Researcher: An asparagine stands out at this site, in a target loop just past the end of a helix, where it can both donate and accept hydrogen bonds. The target is a phage gp6-like head-tail connector protein from Sporomusaceae: MAILTDQEAADLLNYESAEEMPGKVTSIFLPAVNEYLKSATGKDWGTTTETYTAIDPVAKMAAGILLARWFEGTEEVGKATGLGITGLIAQLGAKYQQELQA

The binder is a nanobody, numbered sequentially along its chain, and starts as: QVQLQESGGGLVQPGGSLRLSCAASGRKSIVYYTGWFRQAPGKGREFVASINILLGSTDYTDSVKGRFTISRDNAKNTMYLQMNNLKPEDTATYYCARSSQAGTGLRLEDVDHWGQGTQVTVSS

Structure prediction before any mutation:
């Protein structure tokens, strides 16, 4: 399960269609984004349930930031996953802990 | 790099409608927000409407809510602003805008690319 669809990734990276994206976006980066957020927060945010029929918007924004930085191929992912991405990951972790206690 | 081209502006009577288009072309770049700003003579550019690319959510300045609708055609990399029930105070140059900043909205200081602008004039 992917947090971002192929078309959502294409839109963010400004491709006309998913077929125009480099194959490594769909085969490597999108799966890696899912696993990164799962490892960082403890939850697979790419899964929907009967109660949560859509992917969490915070998870989509966090996934988008990771995808964009890895796609640009910069060390910035490791150094400049700055205030936005760190805060979003912390928010997702807190949401999951609340779900566990509810 | 990215080039934005507006179309669809013109002269219209109060109560009328116009549909603005913004076509994007050129080098690929990251896009979190796309939207519209407008500038009346002697004023700064003001926010009108935006779309968050990942979430699909839209936002509008209060004075256009219920009258203007922003939309996007993903396949054509084109954004639209449907403007209904136009008023004289809507008279301005309208600019399409894109931002590569992941934030809570499309802010003026975050705009990376502007279009050339299209004139909308609402008068009797």
């Amino acid at each position: 399960m992917a947090i971002l669809t192929d078309q959502e990734a294409a839109d963010l990276l400004n491709y006309e269609s998913a077929e125009e994206m480099p194959g490594k976006v769909t085969s490597i980066f999108l799966p890696a984004v899912n696993e990164y957020l799962k490892s960082a927060t403890g939850k697979d945010w790419g899964t929907t349930t009967e109660t949560y029929t859509a992917i969490d918007p915070v998870a989509k924004m966090a996934a988008g930031i990771l995808l964009a930085r890895w796609f640009e191929g910069t060390e910035e992912v490791g150094k400049a996953t700055g205030l936005g991405i760190t805060g979003l990951i912390a928010q997702l972790g807190a949401k999951y802990q609340q779900e566990l206690q509810a | 790099q990215v080039q934005l081209q507006e179309s669809g502006g013109g002269l219209v009577q109060p109560g009328g409608s116009l549909r603005l288009s913004c076509a994007a072309s050129g080098r690929k770049s990251i896009v979190y927000y796309t939207g519209w700003f407008r500038q009346a003579p002697g004023k700064g550019r003001e926010f009108v409407a935006s779309i968050n690319i990942l979430l699909g959510s839209t936002d509008y300045t209060d004075s256009v809510k219920g009258r203007f609708t922003i939309s996007r055609d993903n396949a054509k990399n084109t954004m639209y602003l449907q403007m209904n029930n136009l008023k004289p105070e809507d008279t301005a140059t309208y600019y399409c805008a894109r931002s590569s900043q992941a934030g809570t909205g499309l802010r003026l200081e975050d705009v990376d690319h502007w279009g050339q602008g299209t004139q909308v004039t609402v008068s009797s």

Modeller: That is target N14, hydrogen-bonded to R98 in the binder's CDR3. Nearby, CDR1 and CDR2 rest against helices carrying target L12, M61 and A68. All structures and changes in binding here are predictions, not measurements. Each round makes swaps in the parent, the best design so far.

Researcher: What do Y32H and L55Q do?

Modeller: Predicted affinity decreases. In the parent, Y32 of CDR1 lies against target L12 and hydrogen-bonds to the target backbone at G64, while L55 of CDR2 covers target P57, K60 and M61. The variant cannot be placed reliably. Both swaps add polarity at largely nonpolar patches, which may be the cost.

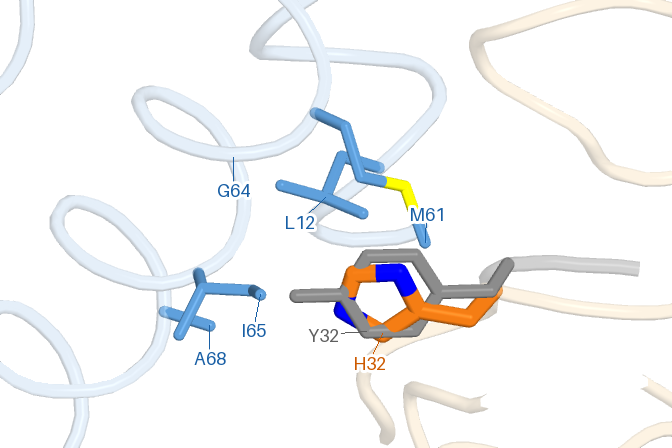
Y32H beside target L12, M61 and G64, with the old side chain gray, the new one orange and target residues blue. Throughout, dashed lines are the polar contacts of just the one model drawn; some don't hold up in repeat predictions, and the text doesn't count them.

Researcher: And Y32E with L55F?

Modeller: The modelled interface deteriorates, again with no dependable pose. Glutamate would bring a charge beside target L12, and phenylalanine a rigid ring against target P57 and M61. Either could be responsible.

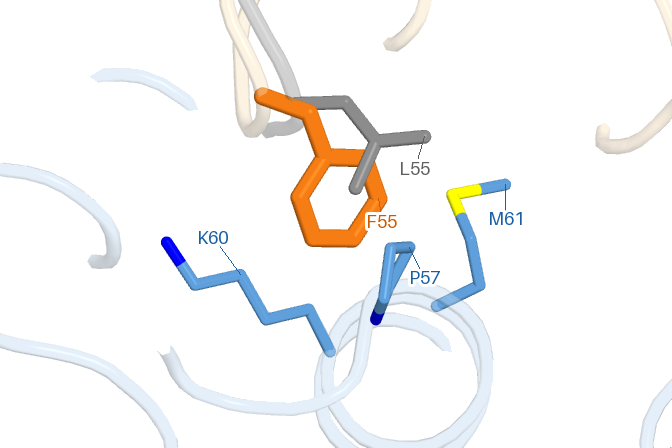
L55F overlaid on the parent's pose, near target P57, K60 and M61.

Researcher: What about K28G and L54T?

Modeller: Predicted affinity is lower, and the binding position becomes uncertain. The parent's K28, in CDR1, leans on target Y15, and its L54, in CDR2, on target L12 and M61. Both replacements offer less hydrocarbon for that packing.

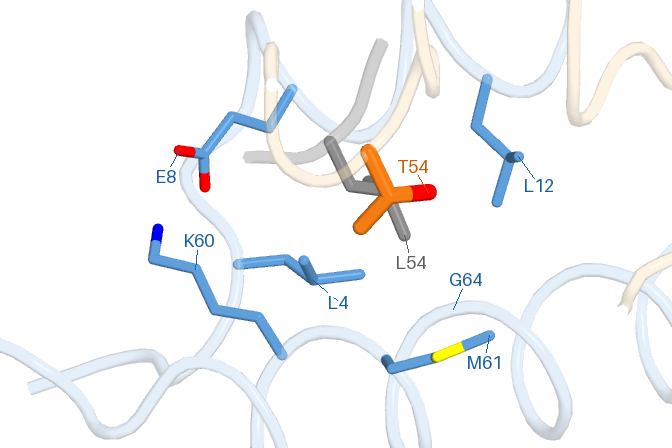
L54T with target E8, L12 and M61.

Researcher: How do I30N and A102Y fare?

Modeller: They lower predicted affinity. I30 in CDR1 nestles among target L12, L13, A68 and E72, and A102 in CDR3 touches target I65. Asparagine may be too polar for the first spot, or tyrosine may fit the second poorly, but there is no trustworthy pose to consult.

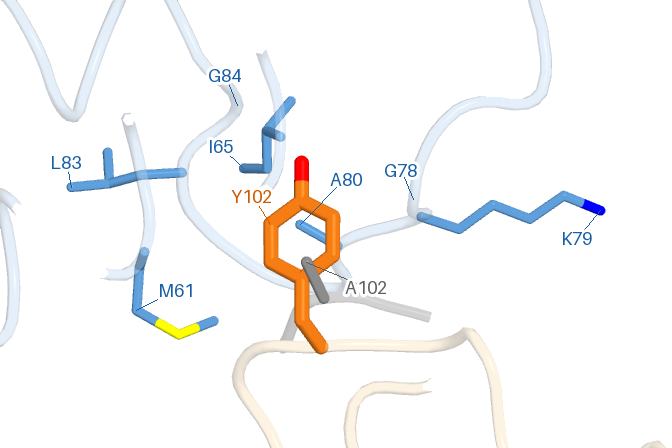
A102Y near target M61, I65 and A80.

Researcher: What does L54P do alone?

Modeller: Predicted affinity decreases, and no clear pose emerges. Proline lacks leucine's reach toward target L12 and M61 and also constrains the CDR2 backbone. Either effect could explain the loss.

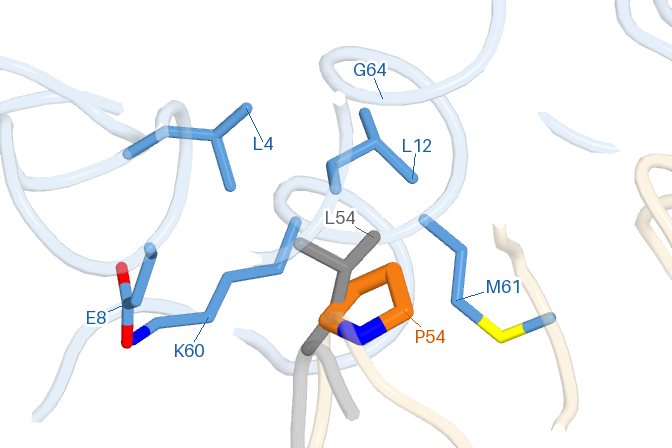
L54P beside target L12 and M61.

Researcher: What happens with Y32F and A102V?

Modeller: Predicted affinity increases greatly, and this becomes the parent. F32 gives up the hydrogen bond to target G64, but its ring now lies against target L12, M61, G64, I65 and A68. V102 keeps target I65 and adds M61. I infer that this hydrophobic surface rewards close nonpolar packing, though the two swaps share the credit.

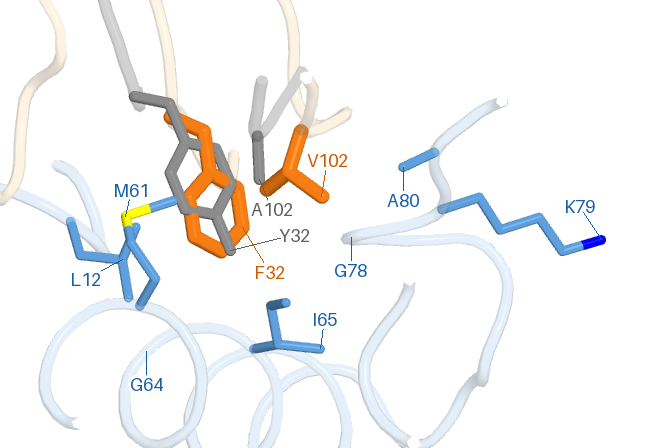
Y32F and A102V with target L12, M61, G64 and I65.

Researcher: And I53T with L54K?

Modeller: The modelled interface deteriorates sharply. In the parent's CDR2, I53 rests on target D11, and L54 on target E8, L12 and M61. Lysine might seem a partner for those acids, but it would also put a charge against leucine and methionine. With no reliable pose, that explanation stays tentative.

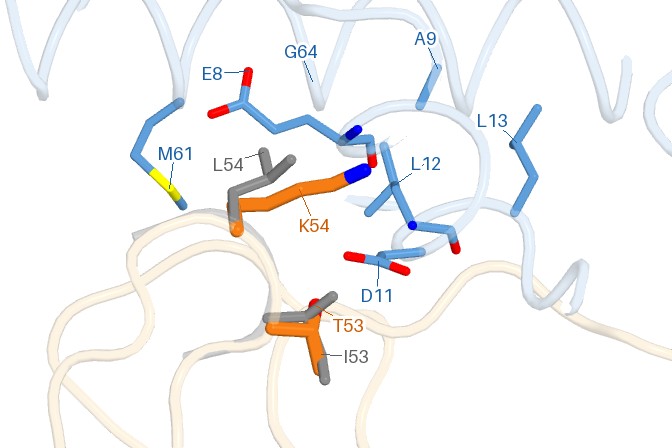
I53T and L54K overlaid on the parent's pose, near target E8, D11, L12 and M61.

Researcher: What about F32Y and G103N?

Modeller: Predicted affinity is much lower, with no settled placement. Tyrosine returns a hydroxyl to the nonpolar patch around target M61 and I65. G103 has no lasting target contact, but CDR3 may need glycine's flexibility there, so the hydroxyl cannot take all the blame.

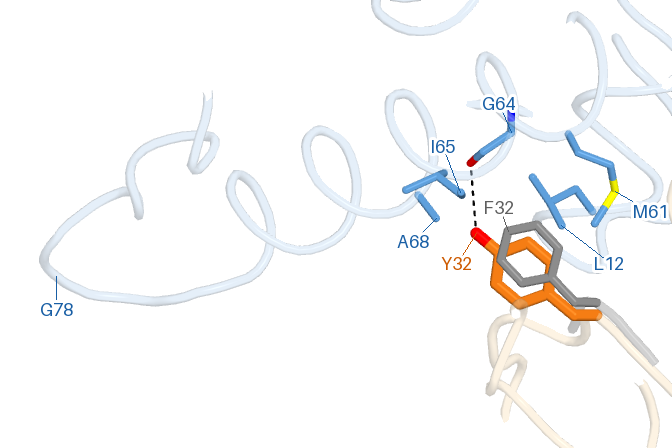
F32Y among target L12, M61, I65 and A68.

Researcher: What does G26Y do?

Modeller: Predicted affinity increases, and the swap is carried forward. This CDR1 glycine had no stable contact, whereas tyrosine lies against target Y15 and E16. The backbones of binder S25 and R27 also gain hydrogen bonds to target N14. Those gains apparently outweigh losing binder K28's bond to the N14 backbone, I30's contact with target L13, and framework R72's salt bridge with target D11.

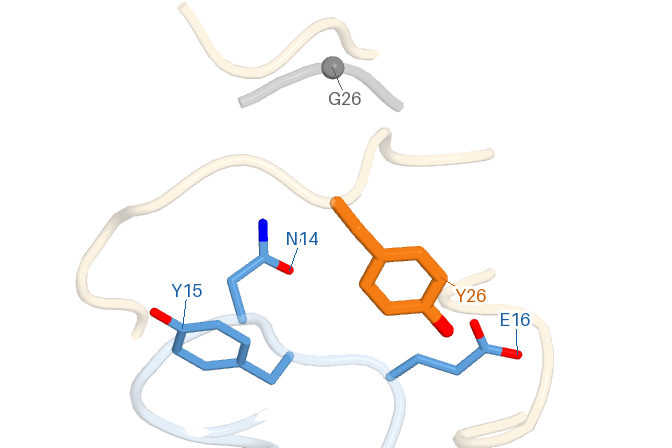
G26Y beside target N14, Y15 and E16, with the old binder overlaid on the new pose.

Researcher: And Y26A with L55G?

Modeller: There is a large decrease in predicted affinity. A26 only grazes target N14, leaving Y15 and E16 behind. G55 gives up target P57, K60 and M61 and merely brushes E8. Binder F32 also loses target M61. Removing both side chains seems to cost more than a new hydrogen bond from binder N74 to target D11 returns.

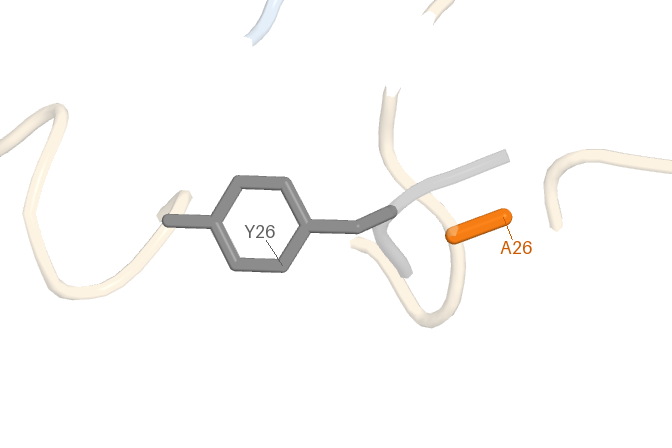
Y26A, with the old binder overlaid on the new pose and no target residue close enough to draw.

Researcher: How do S29Q and F32V turn out?

Modeller: The modelled interface deteriorates badly. In CDR1, Q29 trades serine's hydrogen bond to target N14 for contact with target G78. V32 hardly reaches target L12 and M61, suggesting that this position needs size as well as hydrophobicity. Binder R27 and K28 find new contacts around target N14, but Y26 loses its hold on target Y15 and E16.

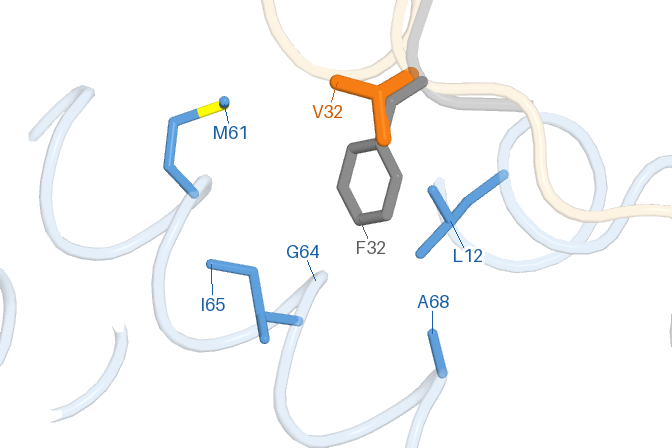
F32V with target L12, M61 and A68.

Researcher: What about L55F by itself?

Modeller: Predicted affinity is far lower. Phenylalanine meets the same target P57, K60 and M61 as leucine, so its own contacts do not explain this. Elsewhere, binder F32 and L54 both lose target M61, and L54 loses target E8, despite gains around target D11 and L13. The ring may disturb its neighbours' packing.

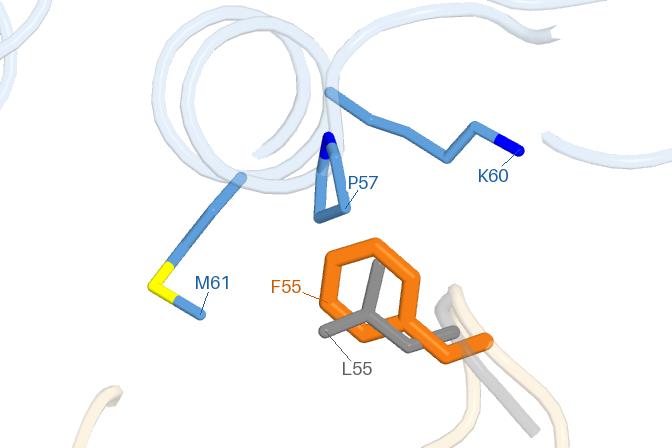
L55F against target P57, K60 and M61.

Researcher: And S29F with L54V?

Modeller: Predicted affinity decreases. F29 cannot make serine's hydrogen bond and only skims target L12, L13 and N14. The shorter V54 keeps target L12 and M61 but exchanges E8 for K60. Binder R72 regains its salt bridge with target D11, while Y26 leaves target Y15 and E16, apparently a poor trade.

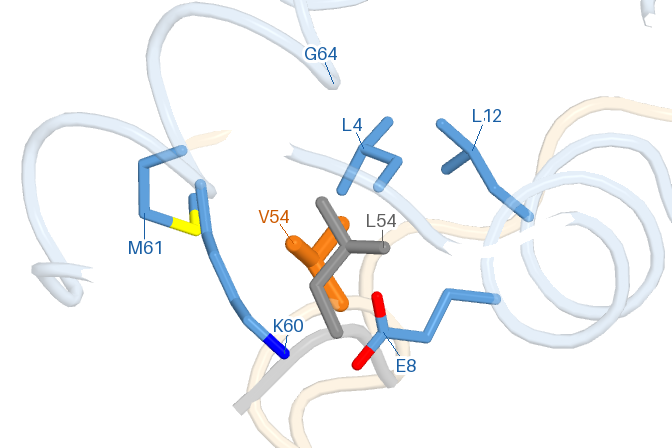
L54V near target E8, L12, K60 and M61.

Researcher: What do N52V and R98G do?

Modeller: They lower predicted affinity greatly. V52 in CDR2 makes fuller contact with target M61 than asparagine did, but binder F32 loses that methionine. G98 has no side chain to hydrogen-bond to target N14, and binder R27's backbone bond to N14 goes too. A weakened polar network is a plausible cause, though neither swap is isolated.

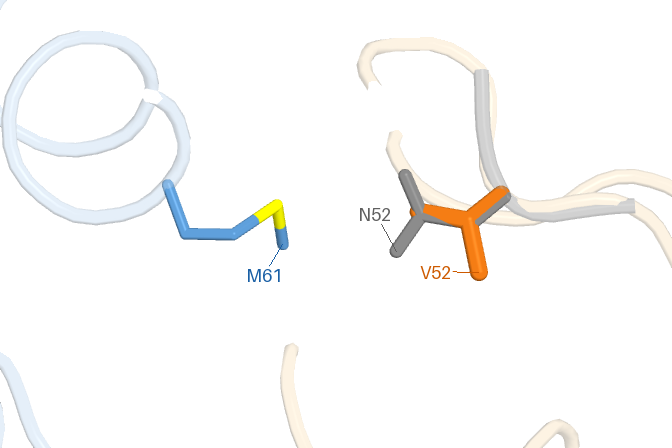
N52V beside target M61.

Researcher: What about K28R and Q101T?

Modeller: The modelled interface improves, so both join the parent. K28 had no persistent contact by this stage. Arginine rests against target F71, hydrogen-bonds to its backbone and forms a salt bridge with target E72, as suits a long side chain with a flat, charged tip. In CDR3, T101 just brushes target K79, much as glutamine did T81. The contacts point to R28, but T101 may contribute.

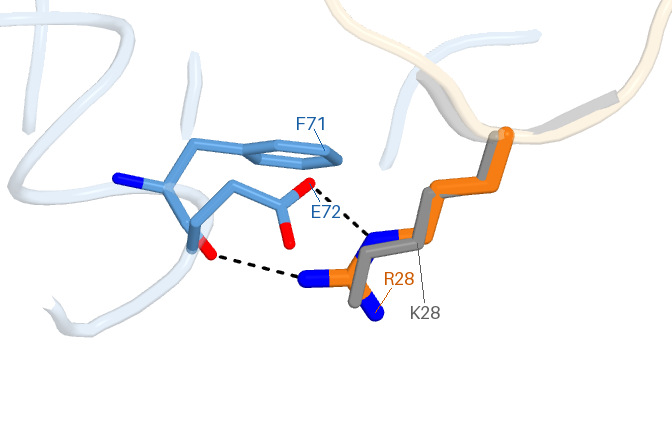
K28R with target F71 and E72.

Researcher: And R28V with I30W?

Modeller: Predicted affinity decreases steeply. V28 loses target F71 and E72 and scarcely meets N14. W30 keeps isoleucine's contacts with target A68, E72 and V77 and adds T74, but binder S25, R27 and S29 all lose hydrogen bonds to target N14. The missing arginine or the bulky ring may be unseating CDR1.

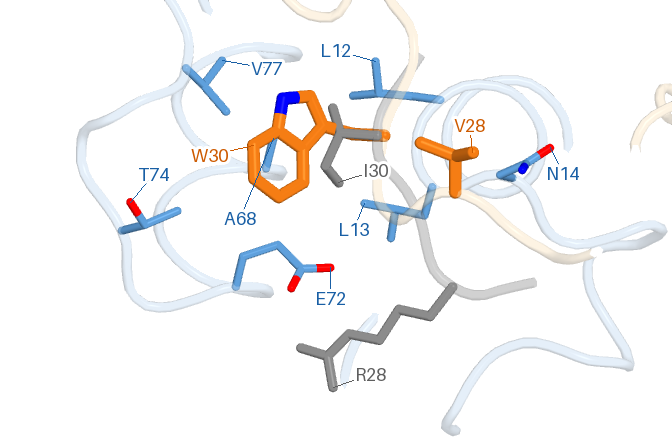
R28V and I30W near target N14, A68, E72 and V77.

Researcher: How do R27N and V102W fare?

Modeller: Predicted affinity is lower. N27 keeps the bond to target N14, which uses the binder's backbone. W102 preserves valine's backbone hydrogen bonds with target K79 and T81, and reaches target L83 and L88 while losing G78. The contacts offer no clear reason for the decrease.

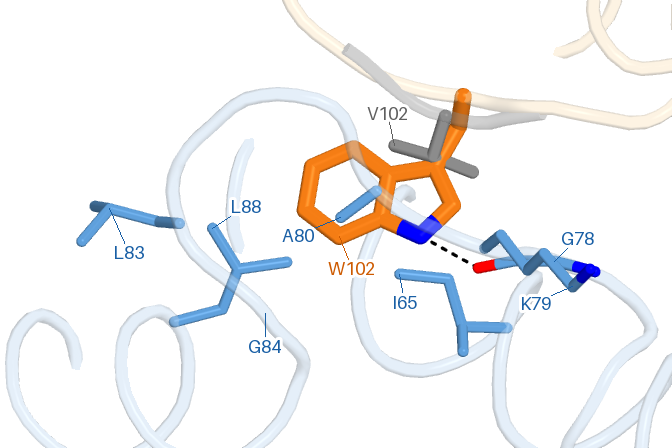
V102W among target I65, A80, L83 and L88.

Researcher: What does V31I do?

Modeller: The modelled interface deteriorates. This CDR1 residue keeps its backbone hydrogen bond with target L12, but its packing shifts from L12 to target N14. The extra carbon may fit less well beside that polar side chain.

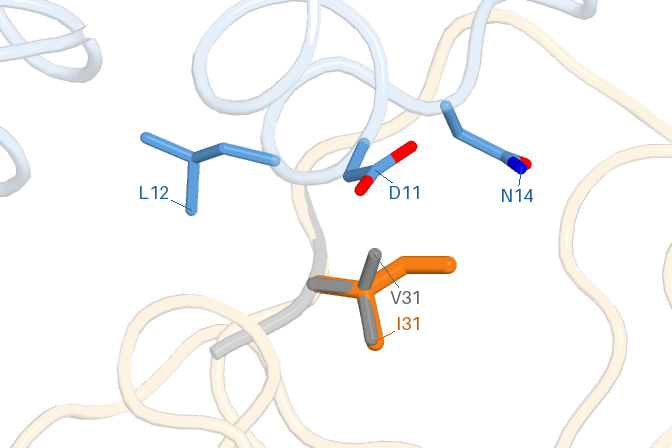
V31I beside target D11, L12 and N14.

Researcher: Which design is best overall?

Modeller: The one carrying G26Y, K28R, Y32F, Q101T and A102V. Its predicted affinity is far higher than the starting design's, and its modelled interface is moderately confident. Its sequence is: QVQLQESGGGLVQPGGSLRLSCAASYRRSIVFYTGWFRQAPGKGREFVASINILLGSTDYTDSVKGRFTISRDNAKNTMYLQMNNLKPEDTATYYCARSSTVGTGLRLEDVDHWGQGTQVTVSS

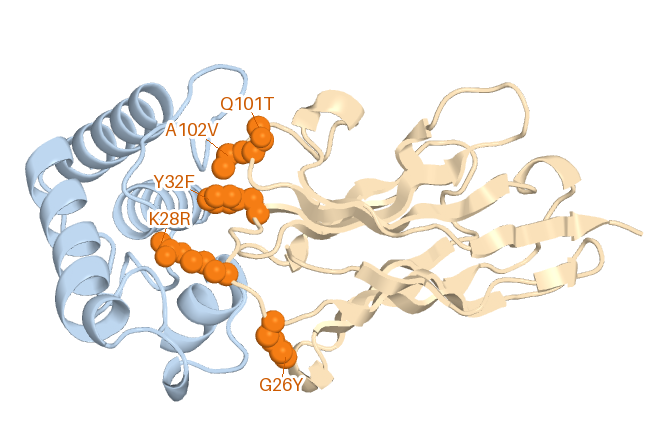
The final complex, with the target pale blue, the binder pale orange and side chains that differ from the start as orange spheres.

Researcher: What does this target want from a binder?

Modeller: The predictions favor a snug nonpolar cover over target L12, M61, G64, I65 and A68. In the binder, that means a hydroxyl-free aromatic ring at F32, leucines at 54 and 55, and compact branched side chains at I30, V31 and V102.

Around that core, they favor hydrogen bonds to target N14 from binder S29, N77 and R98 and the backbones of S25 and R27. An aromatic Y26 covers target Y15 and E16, a positively charged R28 meets target F71 and E72, and the CDR3 backbone pairs with target G78, K79 and T81.

They disfavor polar, charged or undersized replacements in the core, and changes that disrupt the bonds to target N14, though much of that evidence comes from paired swaps. The single swaps warn against proline at binder position 54 and extra bulk at 31 or 55, where a larger side chain can still touch the target yet lower predicted affinity.